Scientist: A tryptophan on an exposed strand marks this site on a putative PDDEXK endonuclease from Endozoicomonas.

The target sequence is: MSINSRQKGAAAEREFCKELLSLADIKLVRNLEQTRSGGFDLIPENQAQAQSWPWAIEVKRYASVTDSKIHGWLKQAVEQAELADKTPVLAYRADRQEWKVMLPVGQWNITPVPRGVEAYQWVTVDMGLASVVLAGSLNLQTTESMHRR

The starting minibinder, 63 residues long, is: MSRRPKRPLTPAAMRMLGAIIELAAERGSDFSVQDPDGGRYTQREIYELYRAWRARERARRRR

The predicted pose of the binder on its target:
């Protein structure tokens, strides 16, 4: 069961990263040195961006999506974000639908990250809005590193 | 996907949502807000909270 999920996970991540690069000019790559307990962390290839990247993004691509699946994926995203001391993000897509991205309400630019899935309310947005939020929150690195917004 | 709402949105949450609400309006995009158990806020509830939050922010800035 997990072998096919791992291959689908890698393809889903590449698809998500390709779209984000197109929308926000942020190149995310898989962190090949991450632990075995989760998937691969997605981090910016750019070192300055990577150093300040606050997001732990879980990416799911399945034939269909249900509320029960989403709930489980949110728990996973929160658990992985807690391990990485980052803010959880869930991106998911059903086969014939567009990507949806779930962002925590009230927690986007705050460290340390709150504990537990029940600490969050979630906003669900499309990739266009998500790309602005994910890129805009990099203002933590500040000023001249991006030279424009 | 509908469950009853579990928690009200706080002023801090509205500050962070404000950018999403403004961007969604500009782009004609949709968004939704929910608790982790699937409790949802209606569009009317979100916009009423946003309007109230903006009024408070305008009053605060005048001081």
């Amino acid at each position: 069961m997990s072998i096919n999920s791992r291959q689908k996970g890698a393809a889903a991540e590449r698809e998500f990263c390709k779209e984000l690069l197109s929308l926000a000019d942020i190149k995310l790559v898989r962190n090949l040195e991450q632990t075995r307990s989760g998937g691969f962390d997605l981090i910016p290839e750019n070192q300055a961006q990577a150093q300040s990247w606050p997001w732990a993004i879980e990416v799911k691509r399945y034939a269909s999506v249900t509320d029960s699946k989403i709930h489980g994926w949110l728990k996973q995203a929160v658990e992985q974000a807690e391990l990485a001391d980052k803010t959880p993000v869930l991106a998911y897509r059903a086969d014939r639908q567009e990507w949806k991205v779930m962002l925590p309400v009230g927690q986007w630019n705050i460290t340390p990250v709150p504990r537990g899935v029940e600490a969050y309310q979630w906003v669900t947005v499309d990739m266009g809005l998500a790309s602005v939020v994910l890129a805009g929150s990099l203002n933590l690195q500040t000023t001249e590193s991006m030279h424009r917004r | 996907m509908s469950r009853r709402p579990k928690r009200p949105l706080t002023p801090a949450a509205m500050r962070m949502l404000g950018a999403i609400i403004e961007l969604a309006a500009e782009r004609g995009s949709d968004f939704s807000v929910q608790d982790p158990d699937g409790g949802r806020y209606t569009q009317r509830e979100i916009y009423e909270l946003y309007r109230a939050w903006r009024a408070r922010e305008r009053a605060r800035r005048r001081r």

How do they meet?

Colleague: The binder's first strand pairs with the backbone of that tryptophan, target Trp122, and nearby Thr124, while its first helix lies across a hydrophobic patch. All structures and binding outcomes here are computed, not measured.

Scientist: The first round mutates binder valine 33 to asparagine. The valine sits in the first strand, against target Val123. Is predicted binding tighter or looser?

Colleague: Much looser, and no reliable bound arrangement emerges. A polar amide probably sits poorly against the target's valine, giving up water without finding hydrogen-bond partners. The starting design remains the running best.

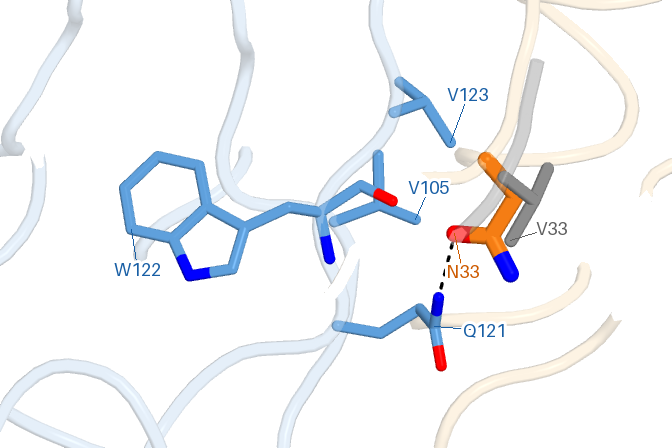
Valine 33 to asparagine near target Val105, Gln121, Trp122 and Val123, with the old side chain gray, the new one orange and target residues blue. Dashes in these pictures mark polar contacts in a single prediction; the description keeps to bonds found in a majority of the models.

Scientist: Next is leucine 9 to glutamine, at a loop position that grazes target Val105 and Gln121. Is the variant expected to hold on as well as before?

Colleague: No, less well. The glutamine meets target Trp108 and hydrogen-bonds to Gln121, but the binder shifts and its Arg7 loses hydrogen bonds to target Glu118 and Gln121. Those losses may outweigh the gains.

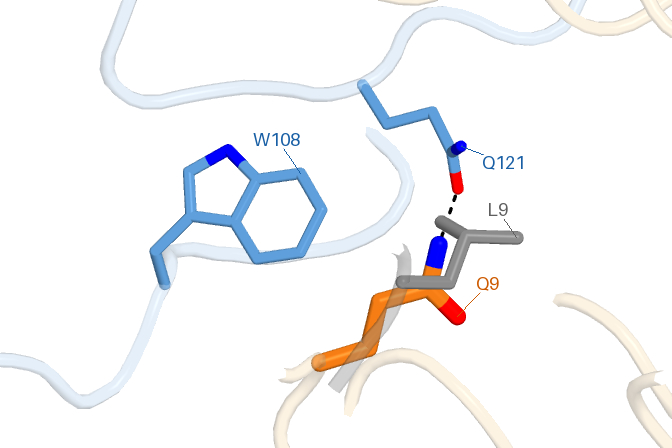
Leucine 9 to glutamine near target Trp108 and Gln121, with the old binder overlaid on the new pose.

Scientist: Take methionine 16 to phenylalanine, in the first helix. The methionine rests on target Gly106 and Trp108. Is that a predicted gain, loss or neutral change?

Colleague: A gain, and this becomes the running best. The ring contacts target Leu103, Val105, Val133 and Leu140, while binder Ile20 picks up target Leu129. A broad, rigid side chain seems to fill this hydrophobic patch better.

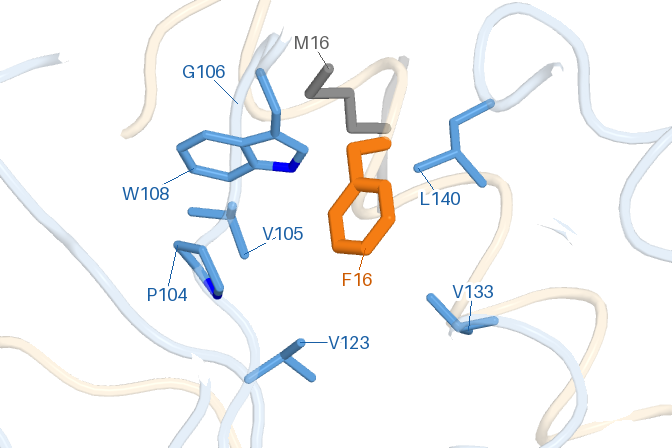
Methionine 16 to phenylalanine among target Val105, Gly106, Trp108, Val133 and Leu140.

Scientist: Now alanine 13 to lysine, leucine 17 to tryptophan and alanine 19 to phenylalanine, all in that helix. Binder Ala13 and Leu17 touch target Val105, Leu17 also meets target Val123, and Ala19 has no lasting contact. Do they strengthen or weaken the modelled complex?

Colleague: They weaken it greatly, leaving no dependable pose. Added bulk or charge may stop the helix from seating, though no single mutation can be blamed.

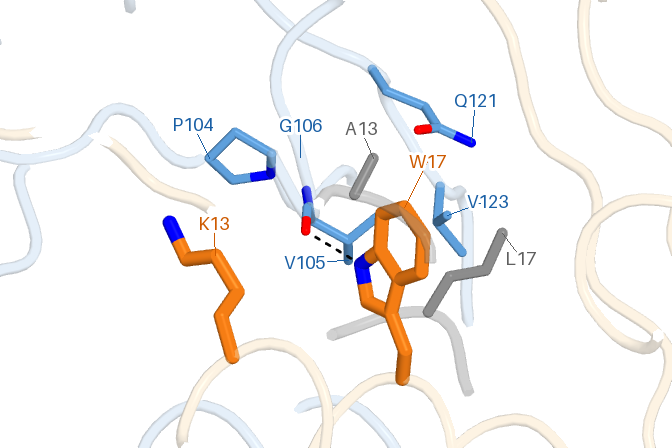
Leucine 17 to tryptophan and alanine 13 to lysine near target Val105 and Val123.

Scientist: Consider isoleucine 20 to valine, proline 36 to lysine and tyrosine 41 to arginine. The helix isoleucine touches target Leu129, the loop proline lies against target Val117, Glu118 and Trp122, and the second-strand tyrosine hydrogen-bonds to target Gln121. Is this predicted to be stronger or weaker than the running best?

Colleague: Far weaker. The valine keeps its contact, but the lysine only brushes target Glu118 and Tyr120, the arginine finds no stable partner, and binder Leu17 leaves target Val123. Several losses probably contribute.

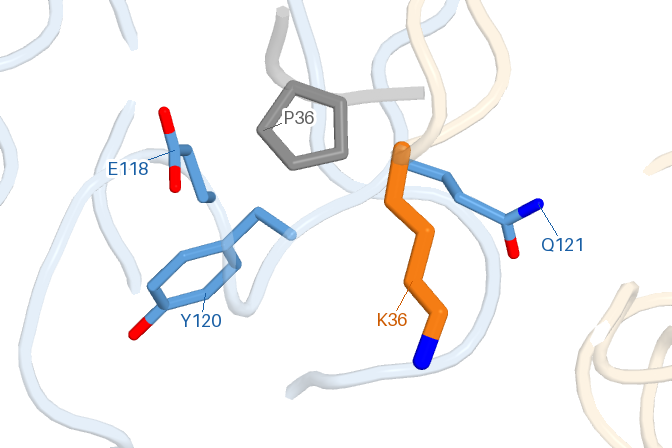
Proline 36 to lysine near target Glu118, Tyr120 and Gln121, with the old binder overlaid on the new pose.

Scientist: What about proline 36 to arginine alone, starting from those same proline contacts? Does predicted binding drop?

Colleague: Yes, sharply. The arginine retains only target Glu118, and binder Phe16 loses target Leu103 and Val133. Proline's compact ring likely shapes the loop and fits this surface in a way that long, flexible side chains cannot, even with a glutamate nearby to attract their charge.

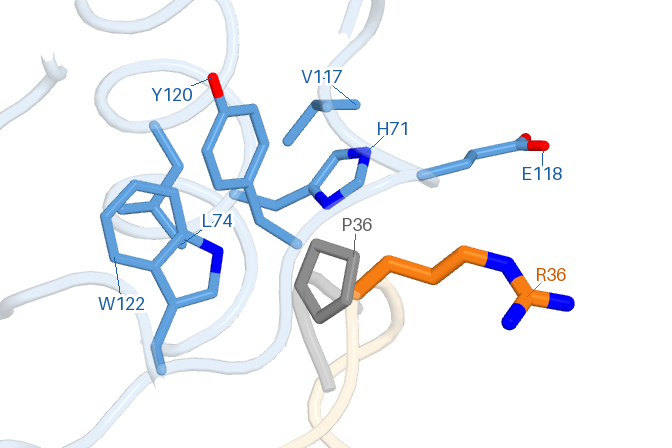
Proline 36 to arginine near target Val117, Glu118, Tyr120 and Trp122.

Scientist: This round combines phenylalanine 16 to valine, serine 32 to tyrosine and arginine 40 to tyrosine. The phenylalanine occupies its hydrophobic patch, the serine pairs backbones with target Thr124, and the second-strand arginine forms a salt bridge with target Asp67. Tighter or looser in the prediction?

Colleague: Much looser, with no trustworthy placement of the binder. Valine offers less surface and tyrosine cannot supply arginine's charge, so either may matter, but the mutations' effects cannot be separated.

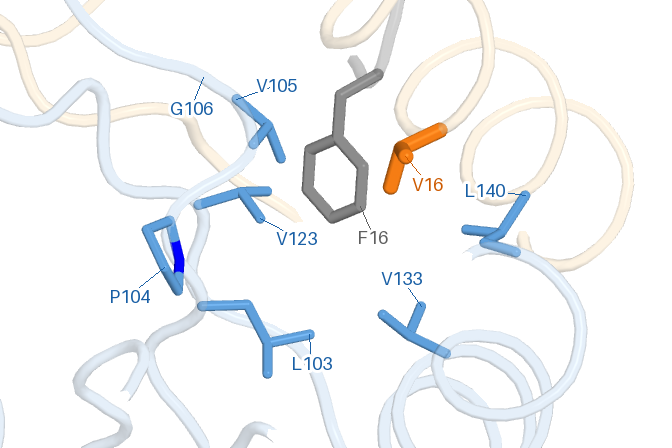
Phenylalanine 16 to valine among target Leu103, Val105, Val133 and Leu140.

Scientist: Next come glycine 18 to tyrosine, glutamate 22 to histidine and aspartate 37 to glutamine. Neither helix position has a lasting contact, and the loop aspartate skims target His71. Does the modelled variant hold on as well?

Colleague: No, it holds on less well. The helix positions stay out of contact, while the glutamine touches and hydrogen-bonds to target Glu118. The contacts don't explain the decline.

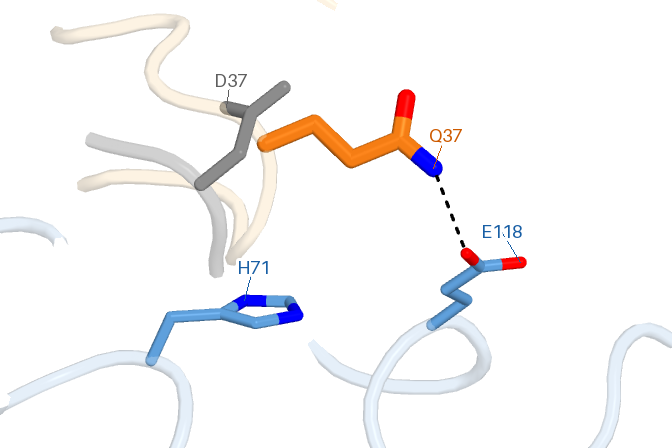
Aspartate 37 to glutamine near target His71 and Glu118.

Scientist: How would you label proline 8 to glutamine, where the loop proline just reaches target Gln121: gain, loss or neutral?

Colleague: A large predicted loss. The glutamine makes a backbone hydrogen bond with target Asn109, but the binder moves. Its Arg7 loses the bond to target Gln121, Leu17 leaves target Val123, and Pro36 trades target Val117 for Tyr120. Proline's stiffness may help position the neighbouring arginine.

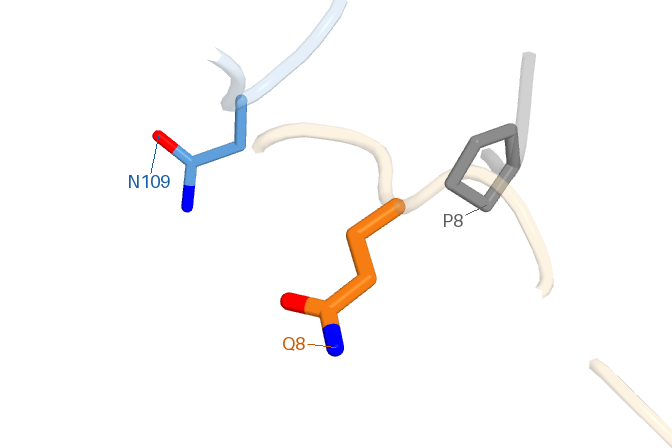
Proline 8 to glutamine beside target Asn109, with the old binder overlaid on the new pose.

Scientist: Does leucine 23 to alanine strengthen or weaken the computed complex? That helix leucine leans on target Leu129 and Val132.

Colleague: It weakens it. Alanine hardly reaches either, and target Leu129 loses binder Ile20 while gaining binder Ser29. Reduced hydrophobic contact is the likely cost in this setting.

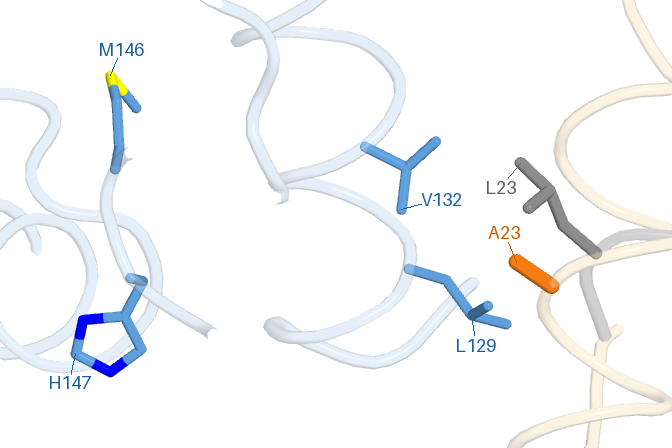
Leucine 23 to alanine near target Leu129 and Val132.

Scientist: Now leucine 9 to phenylalanine, leucine 23 to alanine and serine 32 to threonine together. Beforehand, the first grazes target Val105 and Gln121, the second covers target Leu129 and Val132, and the third pairs with target Thr124. Stronger or weaker than the running best?

Colleague: Stronger in the prediction, so all three carry forward. The phenylalanine settles against target Val105 and Gln121, the threonine keeps the backbone pairing, and the alanine skims target Leu129 and Leu138. Binder Arg7 now lies against target Gln121, and binder Arg27 bonds to target Gly128's backbone and touches Leu129, although binder Phe16, Leu17 and Ile20 each give up some contact. Better loop packing and the arginines may offset the smaller alanine, but this round isolates no cause.

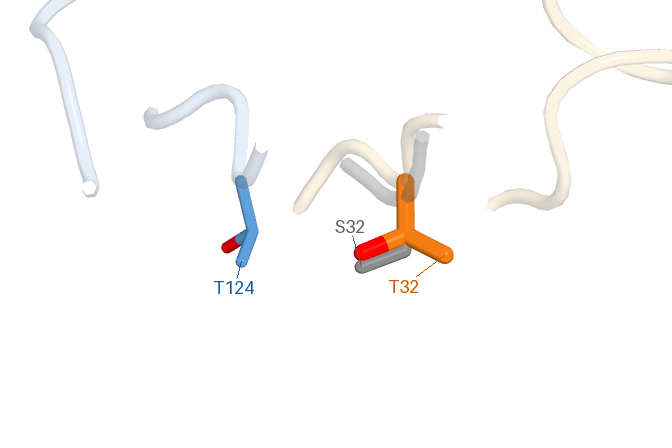
Serine 32 to threonine beside target Thr124.

Scientist: Take arginine 7 to isoleucine, phenylalanine 9 to histidine and phenylalanine 31 to methionine, all in loops. The arginine hydrogen-bonds to target Glu118, Ala119 and Gln121, binder Phe9 has the contacts just described, and binder Phe31 rests on target Val123. Does expected binding drop?

Colleague: Yes, steeply, and the binder shifts. The isoleucine only brushes target Trp108, the histidine moves to target Trp108 and Asn109, and the methionine scarcely reaches the target strand around Val123. Losing the arginine's bonds and both phenyl rings together probably unseats it.

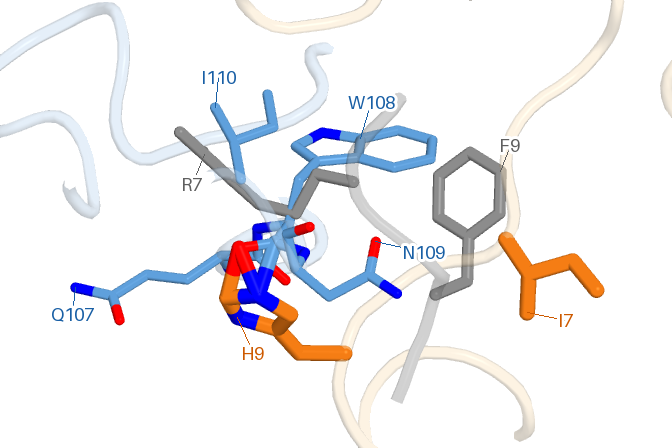
Phenylalanine 9 to histidine and arginine 7 to isoleucine near target Trp108 and Asn109, with the old binder overlaid on the new pose.

Scientist: And glutamine 34 to threonine? This strand residue touches target Met102 and pairs backbones with Trp122. Is predicted binding tighter or looser?

Colleague: Neither, really, so the glutamine stays. Threonine loses the methionine contact but keeps the backbone bond, which suggests that the side-chain contact is dispensable.

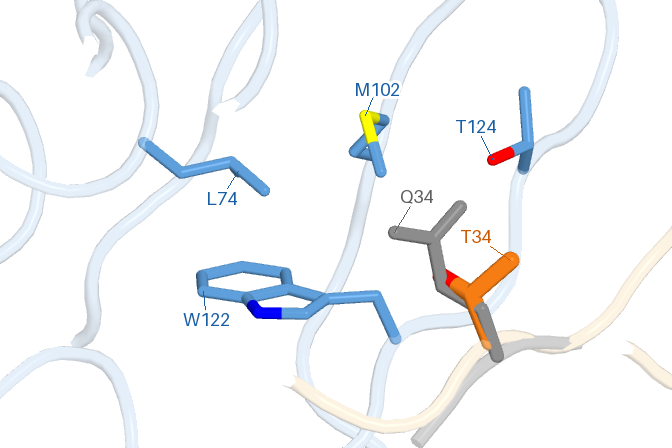
Glutamine 34 to threonine near target Met102, Trp122 and Thr124.

Scientist: With glutamate 22 to asparagine, at a helix position lacking a steady partner, is the variant expected to hold on as well?

Colleague: Yes, about as well, and it isn't kept. Asparagine also stays out of contact, probably why little changes, even though binder Ser29 loses its hydrogen bond to target Asp126.

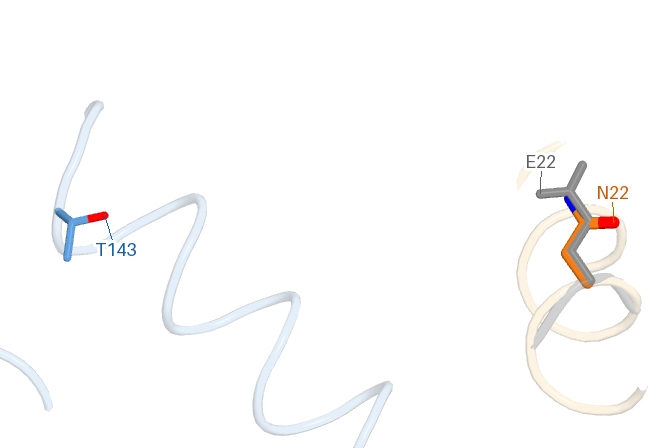
Glutamate 22 to asparagine, shown with target Thr143.

Scientist: Threonine 32 to serine restores the original residue where the backbone pairs with target Thr124. Gain, loss or neutral?

Colleague: Neutral in the prediction, and threonine stays. The pairing persists, though binder Arg27 loses its bond to target Gly128 and its contact with Val132. Since threonine seems to add little, and leucine 23 to alanine alone is unfavorable, binder Phe9 is the likeliest source of their joint gain, though it never appears as a lone mutation.

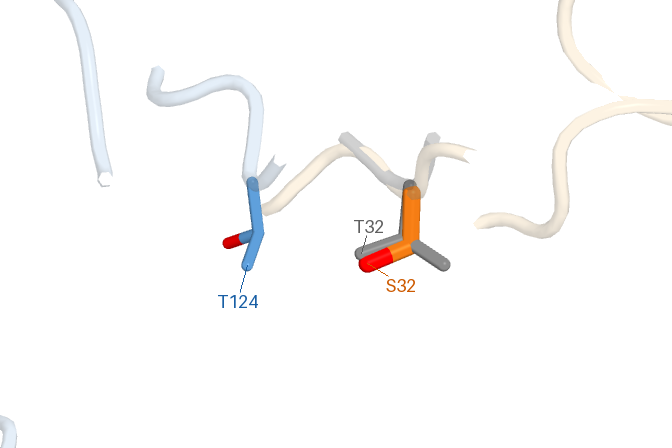
Threonine 32 to serine beside target Thr124.

Scientist: Does alanine 24 to leucine strengthen or weaken the modelled complex? The helix alanine lightly touches target Leu129.

Colleague: It weakens it greatly. Leucine still only grazes that residue. Binder Ile20 gains target Val123, but binder Arg27 comes off target Leu129 and Val132, and binder Arg7 loses its packing against target Gln121. The extra bulk may disturb how the helix sits.

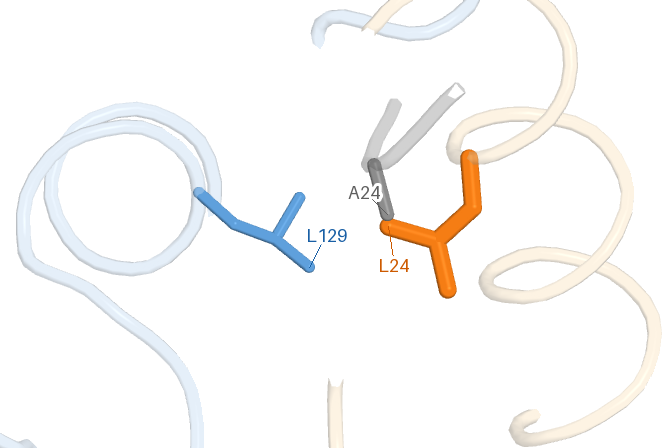
Alanine 24 to leucine beside target Leu129.

Scientist: Which design is best overall?

Colleague: The one carrying leucine 9 to phenylalanine, methionine 16 to phenylalanine, leucine 23 to alanine and serine 32 to threonine. It is predicted to bind far better than the start, with a confidently modelled interface.

Its sequence is: MSRRPKRPFTPAAMRFLGAIIEAAAERGSDFTVQDPDGGRYTQREIYELYRAWRARERARRRR

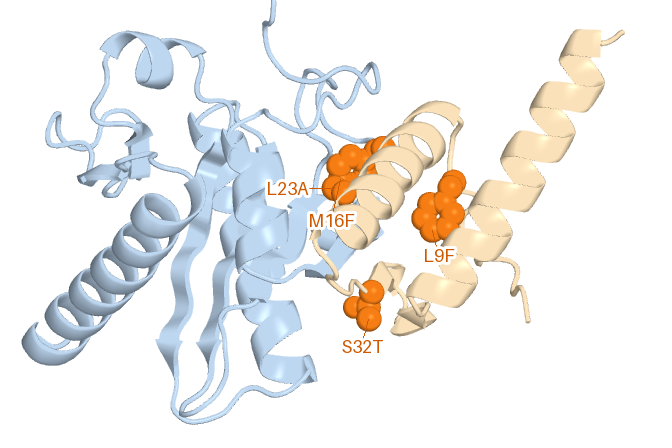
The whole final complex, with the target pale blue, the binder pale orange and side chains that differ from the start as orange spheres.

Scientist: So what does this target want from a binder?

Colleague: The predictions favor hydrophobic cover over target Val105 and Val123: aromatic rings at binder positions 9 and 16, supported by Ala13, Leu17, Phe31 and a nonpolar Val33. They favor a strand paired with target Trp122 and Thr124, where binder position 32 accepts serine or threonine and position 34 glutamine or threonine. Around the edges, the best design has Arg7 and Arg27 bonding to the target's backbone and Arg40 pairing with target Asp67, though none is tested alone.

They also favor keeping the binder's prolines at 8 and 36 and a small residue at 24. Avoid polar replacements at 9 and 33, long positive side chains at 36, and piling bulk and charge onto the helix around 13, 17 and 19. A new hydrogen bond is no assurance of better predicted binding, especially when it comes with a shift that breaks existing contacts.